User: What is this target, and what is its binding site like?

Target sequence: MMFHVVDDSEMLREMLVDMIEIYDCNVMTFASASEYLEYVRSDAFKAPSAVLTDVHMPQMSGYEMMEQVLAIDPSIRFAILSGEPDIPARYQDKVCLFLGKPYTGDQIQNMIYIFKQCELNSASPATGEHRLCDRSMFNLPSSCSCPKDACN

Starting minibinder, 94 residues: MSEEEIEELFELIEKALRKLIEKYGEIGKKLSIYFKILKYYYAESKGDNPEPIEKILKKYEEIIEFLENNPEDAKEEIIKKAKELEEEVEKILS

Predicted starting complex, target first:
């Protein structure tokens, strides 16, 4: 599995790399929304299992970046990393997961597990629309939503 | 503890955690995640108020020493110590 991390904090990027790699997942990091969008638009772009992004970044917010990425590839899954208590209503149906800062080790483990389940359900097309996101299996912030399934 | 002493202890603990992952799998992975969170908290504080961090570092040392002194399988005691450590790290976060 491959994760893309977008955060303007070098320290937080390094921490997330270390935490993700413990679970034998690969990670690429980006210091800004602009840097990530440049990569997404390039010939080298390979879709990740999920994008983890901070909200407050210089020039462009993580939400604005998410909208532009989803306009290019609507299948890309997003997790929002924020110091704010909740996801604005207009973004709730576009975000798969929300992790409030400071996040716990259990939240990171649960995030990786959720996205592993999403990939397994995508590889099993029998009920791809509702089985891709089963948040009842995870202890995550109540504001988490997954746009791919209207996980209802 | 001085900054240099704390940073040296970070390196020692990281090496021991790789061995713990190899021996105990998920328990070692959890301890490693909480250690990364601890390092993040330490860096964010810029060394300010190191006492909560030093307390948790001593708990990591205790787990490592227990493992070295008990070469037989002591999984239940390691799980107990890991749970206590997890609770202490979460207190720093709250």
């Amino acid at each position: 599995m491959m994760f893309h991390v977008v955060d303007d904090s070098e320290m937080l990027r390094e921490m997330l790399v270390d935490m993700i790699e413990i679970y034998d997942c690969n990670v690429m990091t980006f210091a800004s929304a602009s840097e990530y969008l440049e990569y997404v638009r390039s010939d080298a772009f390979k879709a990740p299992s999920a994008v983890l992004t901070d909200v407050h970044m210089p020039q462009m917010s993580g939400y604005e970046m998410m909208e532009q990425v989803l306009a290019i590839d609507p299948s890309i899954r997003f997790a929002i990393l924020s110091g704010e208590p909740d996801i604005p209503a207009r973004y709730q149906d576009k975000v798969c997961l929300f992790l409030g800062k400071p996040y716990t080790g259990d939240q990171i483990q649960n995030m990786i597990y959720i996205f592993k389940q999403c990939e397994l359900n995508s590889a099993s097309p029998a009920t791809g629309e509702h089985r891709l996101c089963d948040r009842s299996m995870f202890n995550l912030p109540s504001s988490c939503s997954c746009p791919k399934d209207a996980c209802n | 503890m001085s900054e240099e002493e704390i940073e040296e202890l970070f390196e020692l603990i990281e090496k021991a955690l790789r061995k713990l992952i190899e021996k105990y799998g998920e328990i070692g992975k959890k301890l490693s995640i909480y250690f990364k969170i601890l390092k993040y908290y330490y860096a964010e504080s810029k060394g300010d108020n190191p006492e909560p961090i030093e307390k948790i570092l001593k708990k990591y040392e205790e787990i490592i020493e227990f493992l070295e002194n008990n070469p037989e399988d002591a999984k239940e005691e390691i799980i107990k110590k890991a749970k206590e450590l997890e609770e202490e790290v979460e207190k720093i976060l709250s």

Reply: The target is the response regulator FixJ from Zetaproteobacteria, possibly a single domain of it. Its mostly helical site combines hydrophobic M11, M15, M19, I22, Y23 and I108 with acidic E14, D18, D24 and D106, alongside T104, G105 and Q109. All structures and binding outcomes here are computed, with none tested experimentally.

User: How is binding affected by the binder swaps K30A+E86L+E90S?

Reply: Negatively, the predictions say, so the starting design stays. These swaps remove charges from binder helices 2 and 4, but neither version docks reliably, leaving no contacts to explain the drop.

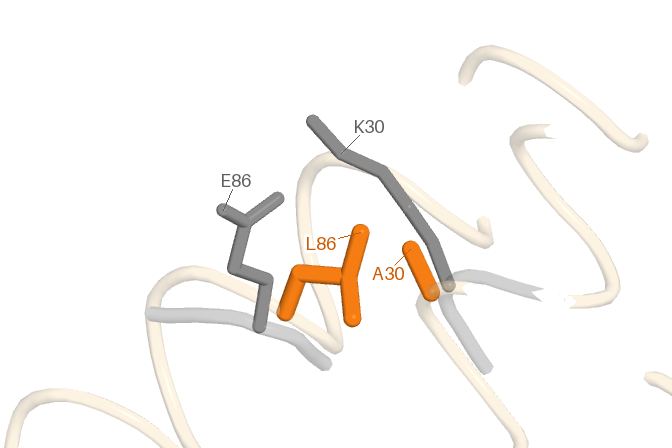
K30A+E86L, with the old binder laid onto the new pose, old side chains gray, new ones orange, and target residues, blue in close-ups, too distant to appear. These views use one predicted model apiece and draw its polar contacts as dashes; the discussion ignores those that don't recur across predictions.

User: Would K30S+I37M disrupt binding?

Reply: No, predicted binding improves, and this becomes the best design so far. The binder now takes a defined position: on helix 2, S30 hydrogen-bonds to target Q109, while M37 rests against target M19, T104 and G105. Flexible methionine may fit there better than branched isoleucine, though neither swap can be credited alone.

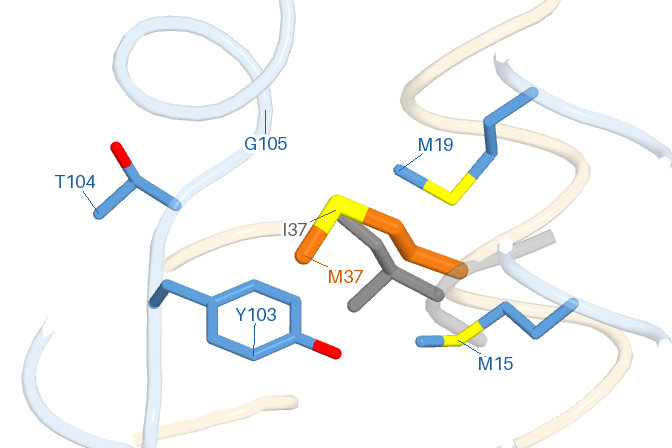
I37M beside target M15, M19, Y103, T104 and G105.

User: Classify the effect of K29M on binding as increased, decreased or unchanged.

Reply: Essentially unchanged in the model, so K29 stays. Either side chain reaches from helix 2 to lie against target I22 and Y23, suggesting that methionine can stand in for lysine's hydrocarbon stem.

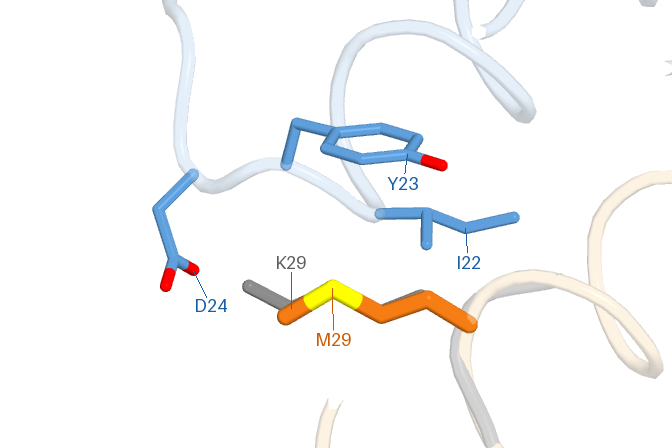
K29M beside target I22, Y23 and D24.

User: How does E26T+E90Y affect binding?

Reply: Very negatively, by prediction, and both swaps are dropped. Binder E26 only grazes target Y23, while E90 on helix 4 touches target T104 near the like-charged D106. Despite removing that possible repulsion, the variant has no dependable placement. Tyrosine may be too bulky here, but its effect isn't isolated.

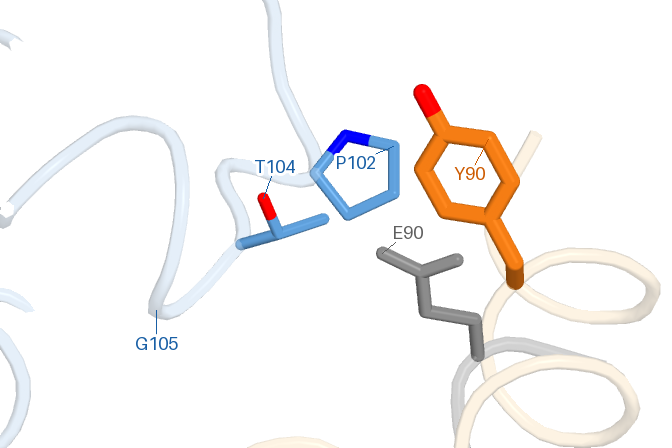
E90Y beside target P102, T104 and G105.

User: Would I33M+M37S+E90T disrupt binding?

Reply: Yes, modelled binding weakens, so the best design so far stands. Binder I33 nestles among target M19, I22, Y23, G105 and Q109, and binder M37 and E90 both meet target T104. After the swaps, docking is uncertain. Serine may be too short to replace methionine's packing, though the other changes could also matter.

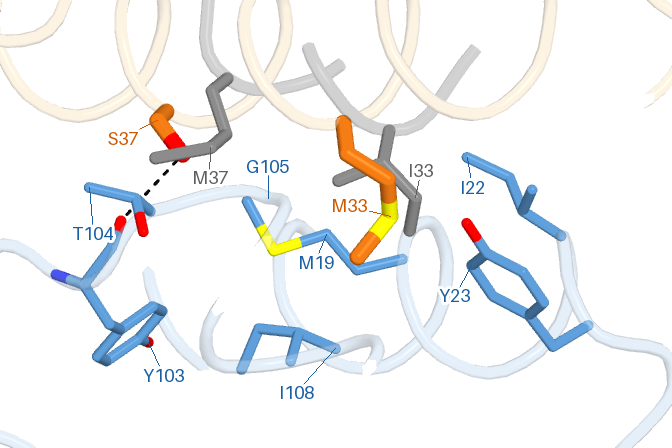
I33M+M37S among target M19, I22, Y23, Y103, T104, G105 and I108.

User: Is binding increased, decreased or unchanged with Y34A+Y40R+E90R?

Reply: Sharply decreased in the predictions, and nothing carries forward. On helix 2, Y34 covers target G105 and hydrogen-bonds to the backbone and side chain of D106. Binder Y40 lies across target M11, E14 and M15 and hydrogen-bonds to D18. The variant finds no reliable fit. Arginines might seem suited to this acidic surface, but apparently cannot make up for what is removed.

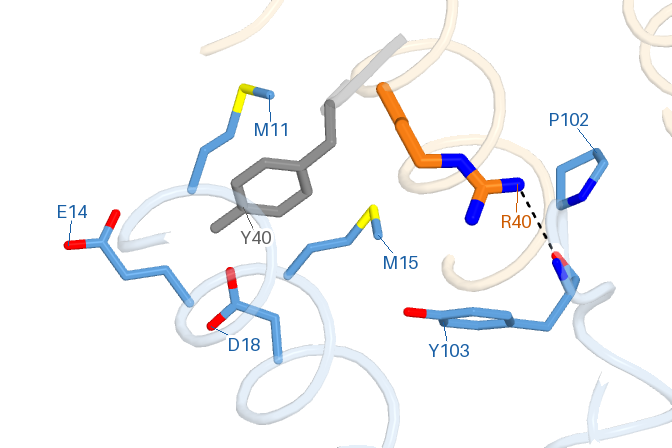
Y40R with target M11, E14, M15, D18, P102 and Y103.

User: How is binding affected by S30N+Y40F?

Reply: Negatively, as computed, so the pair is discarded. Phenylalanine keeps the ring but lacks the hydroxyl that bonds to target D18, and asparagine changes the reach of the group facing target Q109. Either could explain why the binder's position becomes uncertain.

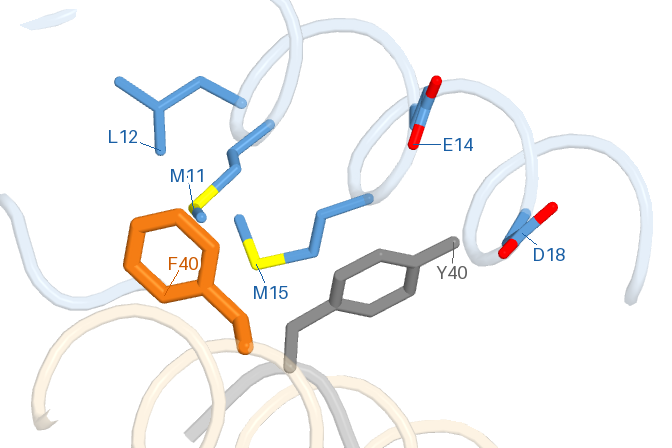
Y40F with target M11, L12, E14, M15 and D18.

User: Would E44W disrupt binding?

Reply: No, predicted binding looks undisturbed, but without a clear gain the swap isn't kept. Glutamate and tryptophan both touch target M11 from this spot late in helix 2, and the large ring finds no new partner.

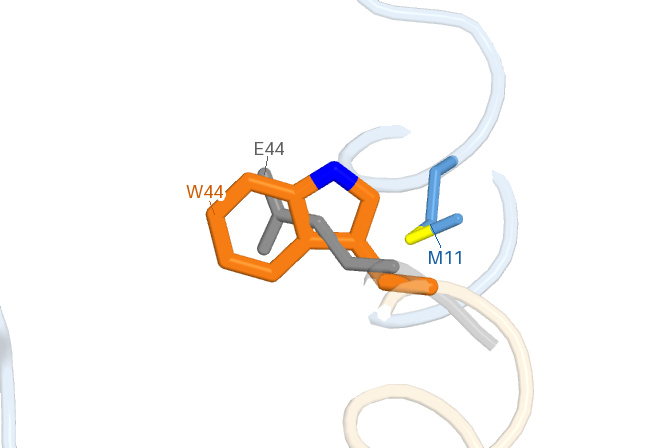
E44W beside target M11.

User: Classify the effect of I33N+Y40W.

Reply: Expected binding is greatly decreased, and the step is rejected. The binder no longer has a trustworthy placement. Asparagine puts a polar amide where isoleucine meets the hydrophobic patch around target M19, while tryptophan is larger than tyrosine and lacks its hydroxyl for target D18. Both are plausible costs.

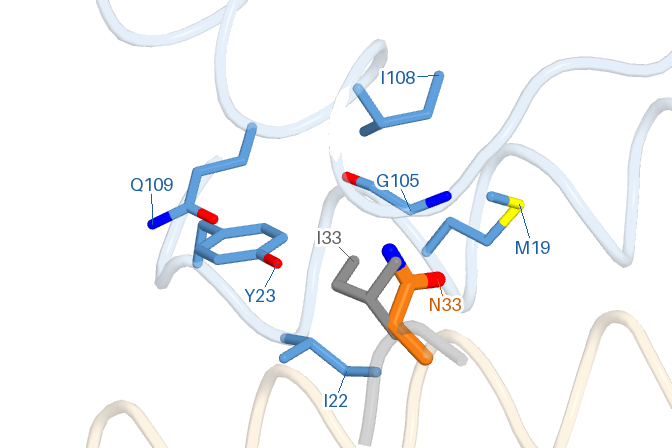
I33N among target M19, I22, Y23, G105, I108 and Q109.

User: How does S30H+I33V+Y40F affect binding?

Reply: Negatively in the model, so the best design so far holds. Histidine replaces the small serine bonded to target Q109, valine offers the hydrophobic patch less surface, and phenylalanine again cannot bond to target D18. No convincing complex forms, and the individual costs can't be separated.

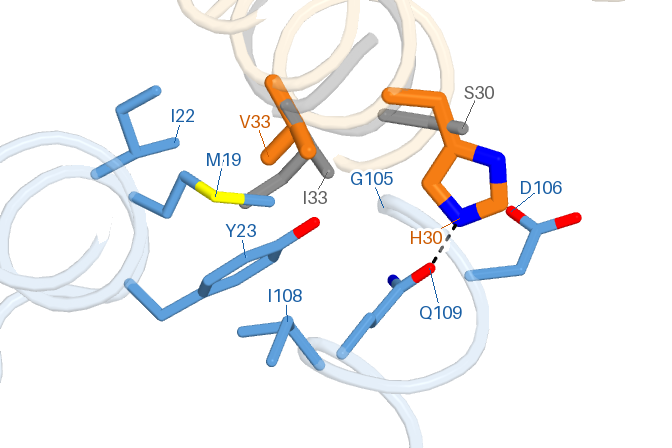
S30H+I33V among target M19, I22, Y23, G105, D106, I108 and Q109.

User: Would E44A disrupt binding?

Reply: No, it enhances predicted binding, and A44 joins S30 and M37 in the best design so far. Alanine touches target M11 just as glutamate does, so the contacts don't explain the gain. Losing the charge seems insufficient by itself, since tryptophan also does that. Small size or alanine's preference for helices may contribute.

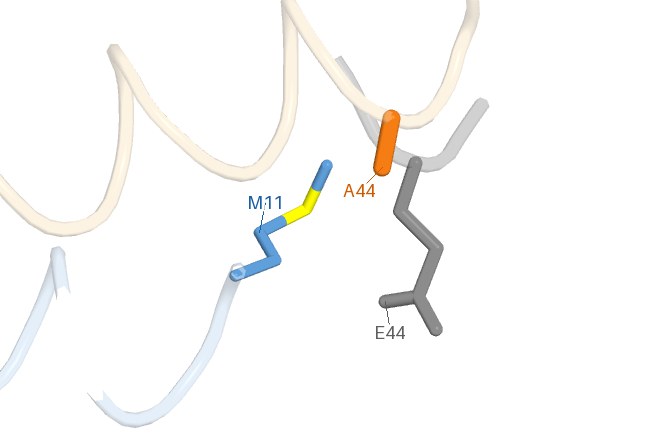
E44A beside target M11.

User: Does S30A+K36R leave binding increased, decreased or unchanged?

Reply: Greatly decreased, by prediction, so neither swap stays. Binder A30 loses the hydrogen bond to target Q109, only brushing it and Y23. On the same helix, K36 lies along target D18, M19 and I22, whereas R36 trades that packing for a salt bridge to D18. The new charge pair apparently fails to offset the combined losses.

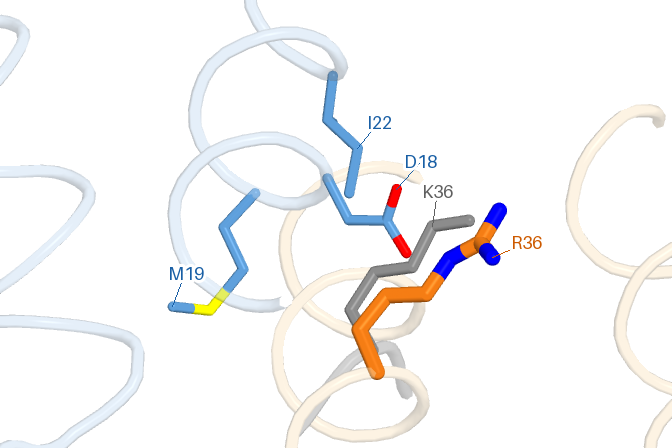
K36R beside target D18, M19 and I22.

User: How is binding affected by I33L+K36V+E90D?

Reply: Positively, as modelled, and all three enter the best design so far. Binder L33 keeps target M19, Y23, G105 and Q109 as neighbours and exchanges I22 for I108. V36 still sits against target D18 and M19 but leaves I22. The shorter D90 hydrogen-bonds to the backbone of target G105 instead of leaning on T104.

Elsewhere, binder K29 gains a salt bridge to target D24, and binder A44 loses contact with target M11. That suggests the helix settles a little differently, with no single swap shown to be responsible.

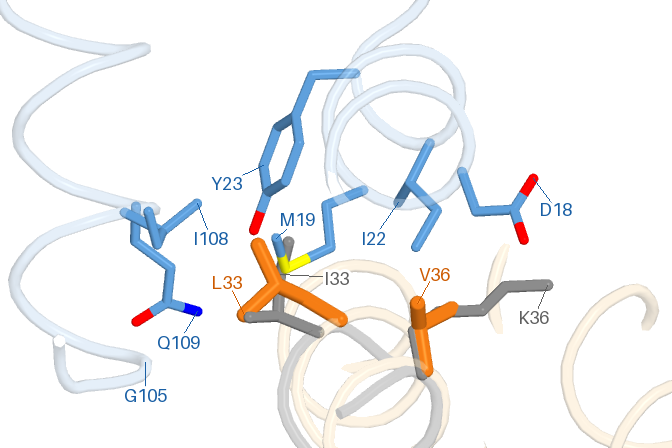
I33L+K36V among target D18, M19, I22, Y23, G105, I108 and Q109.

User: Would K29A disrupt binding?

Reply: Yes, computed binding falls, so K29 stays. Alanine still touches target Y23 but loses I22 and the D24 salt bridge. Uncharged methionine is tolerated in the earlier design, which lacks that bridge, so length may matter as well as charge.

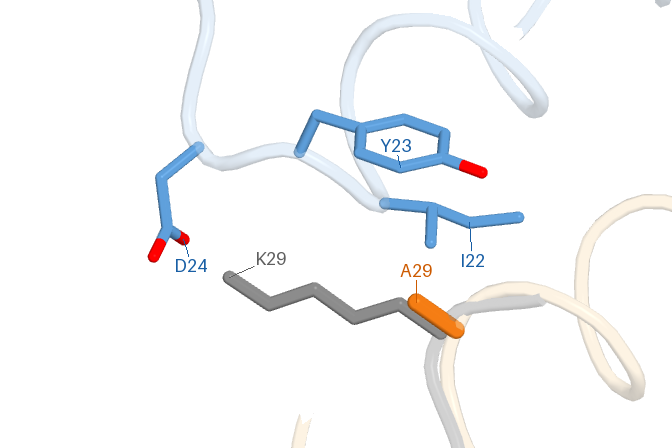
K29A beside target I22, Y23 and D24.

User: Classify the effect of E26D.

Reply: Predicted binding is about unchanged, and E26 remains. This helix 2 glutamate only skims target Y23, and the shorter aspartate makes no lasting contact, so there is probably little to lose.

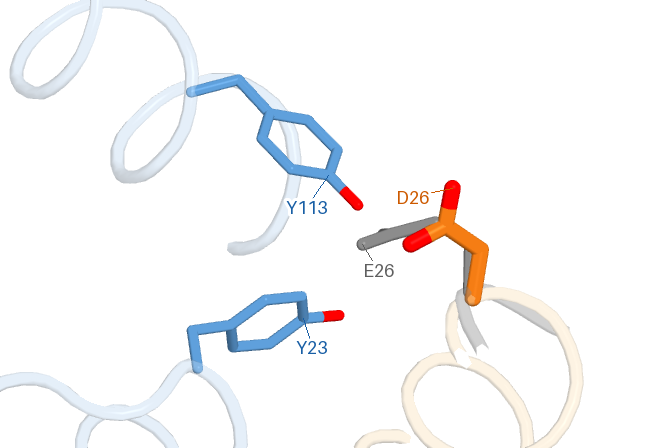
E26D with target Y23 and Y113.

User: Which design is best overall?

Reply: The one carrying K30S+I33L+K36V+I37M+E44A+E90D. Its predicted binding is far better than the starting design's, and its interface is modelled with confidence.

Final sequence: MSEEEIEELFELIEKALRKLIEKYGEIGKSLSLYFVMLKYYYAASKGDNPEPIEKILKKYEEIIEFLENNPEDAKEEIIKKAKELEEEVDKILS

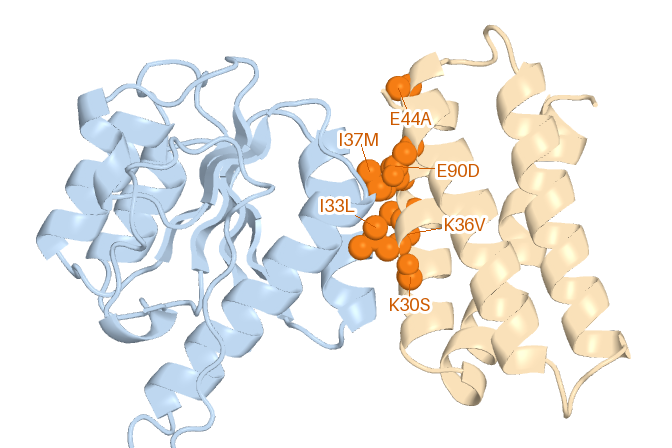
The whole final complex, with the target pale blue, the binder pale orange, and side chains that differ from the start as orange spheres.

User: What does this target want from a binder?

Reply: The predictions favor a helix with a hydrophobic centre and polar contacts around it. Binder L33, V36 and M37 supply nonpolar side chains around target M19, while binder S32 touches target I22. Around them, the preferred residues are a long, positive K29 for target I22, Y23 and D24, a small hydroxyl at 30 for target Q109, and tyrosines at 34 and 40 that both pack and hydrogen-bond, to target D106 and D18 respectively. Aspartate at 90 reaches the target's G105 backbone from helix 4, and alanine suits position 44 at the edge.

The predictions disfavor trimming binder K29 to alanine. They also argue against polar residues at 33 or 37, bulky ones at 90, and replacing S30 or either tyrosine, although those cautions rest on combined swaps.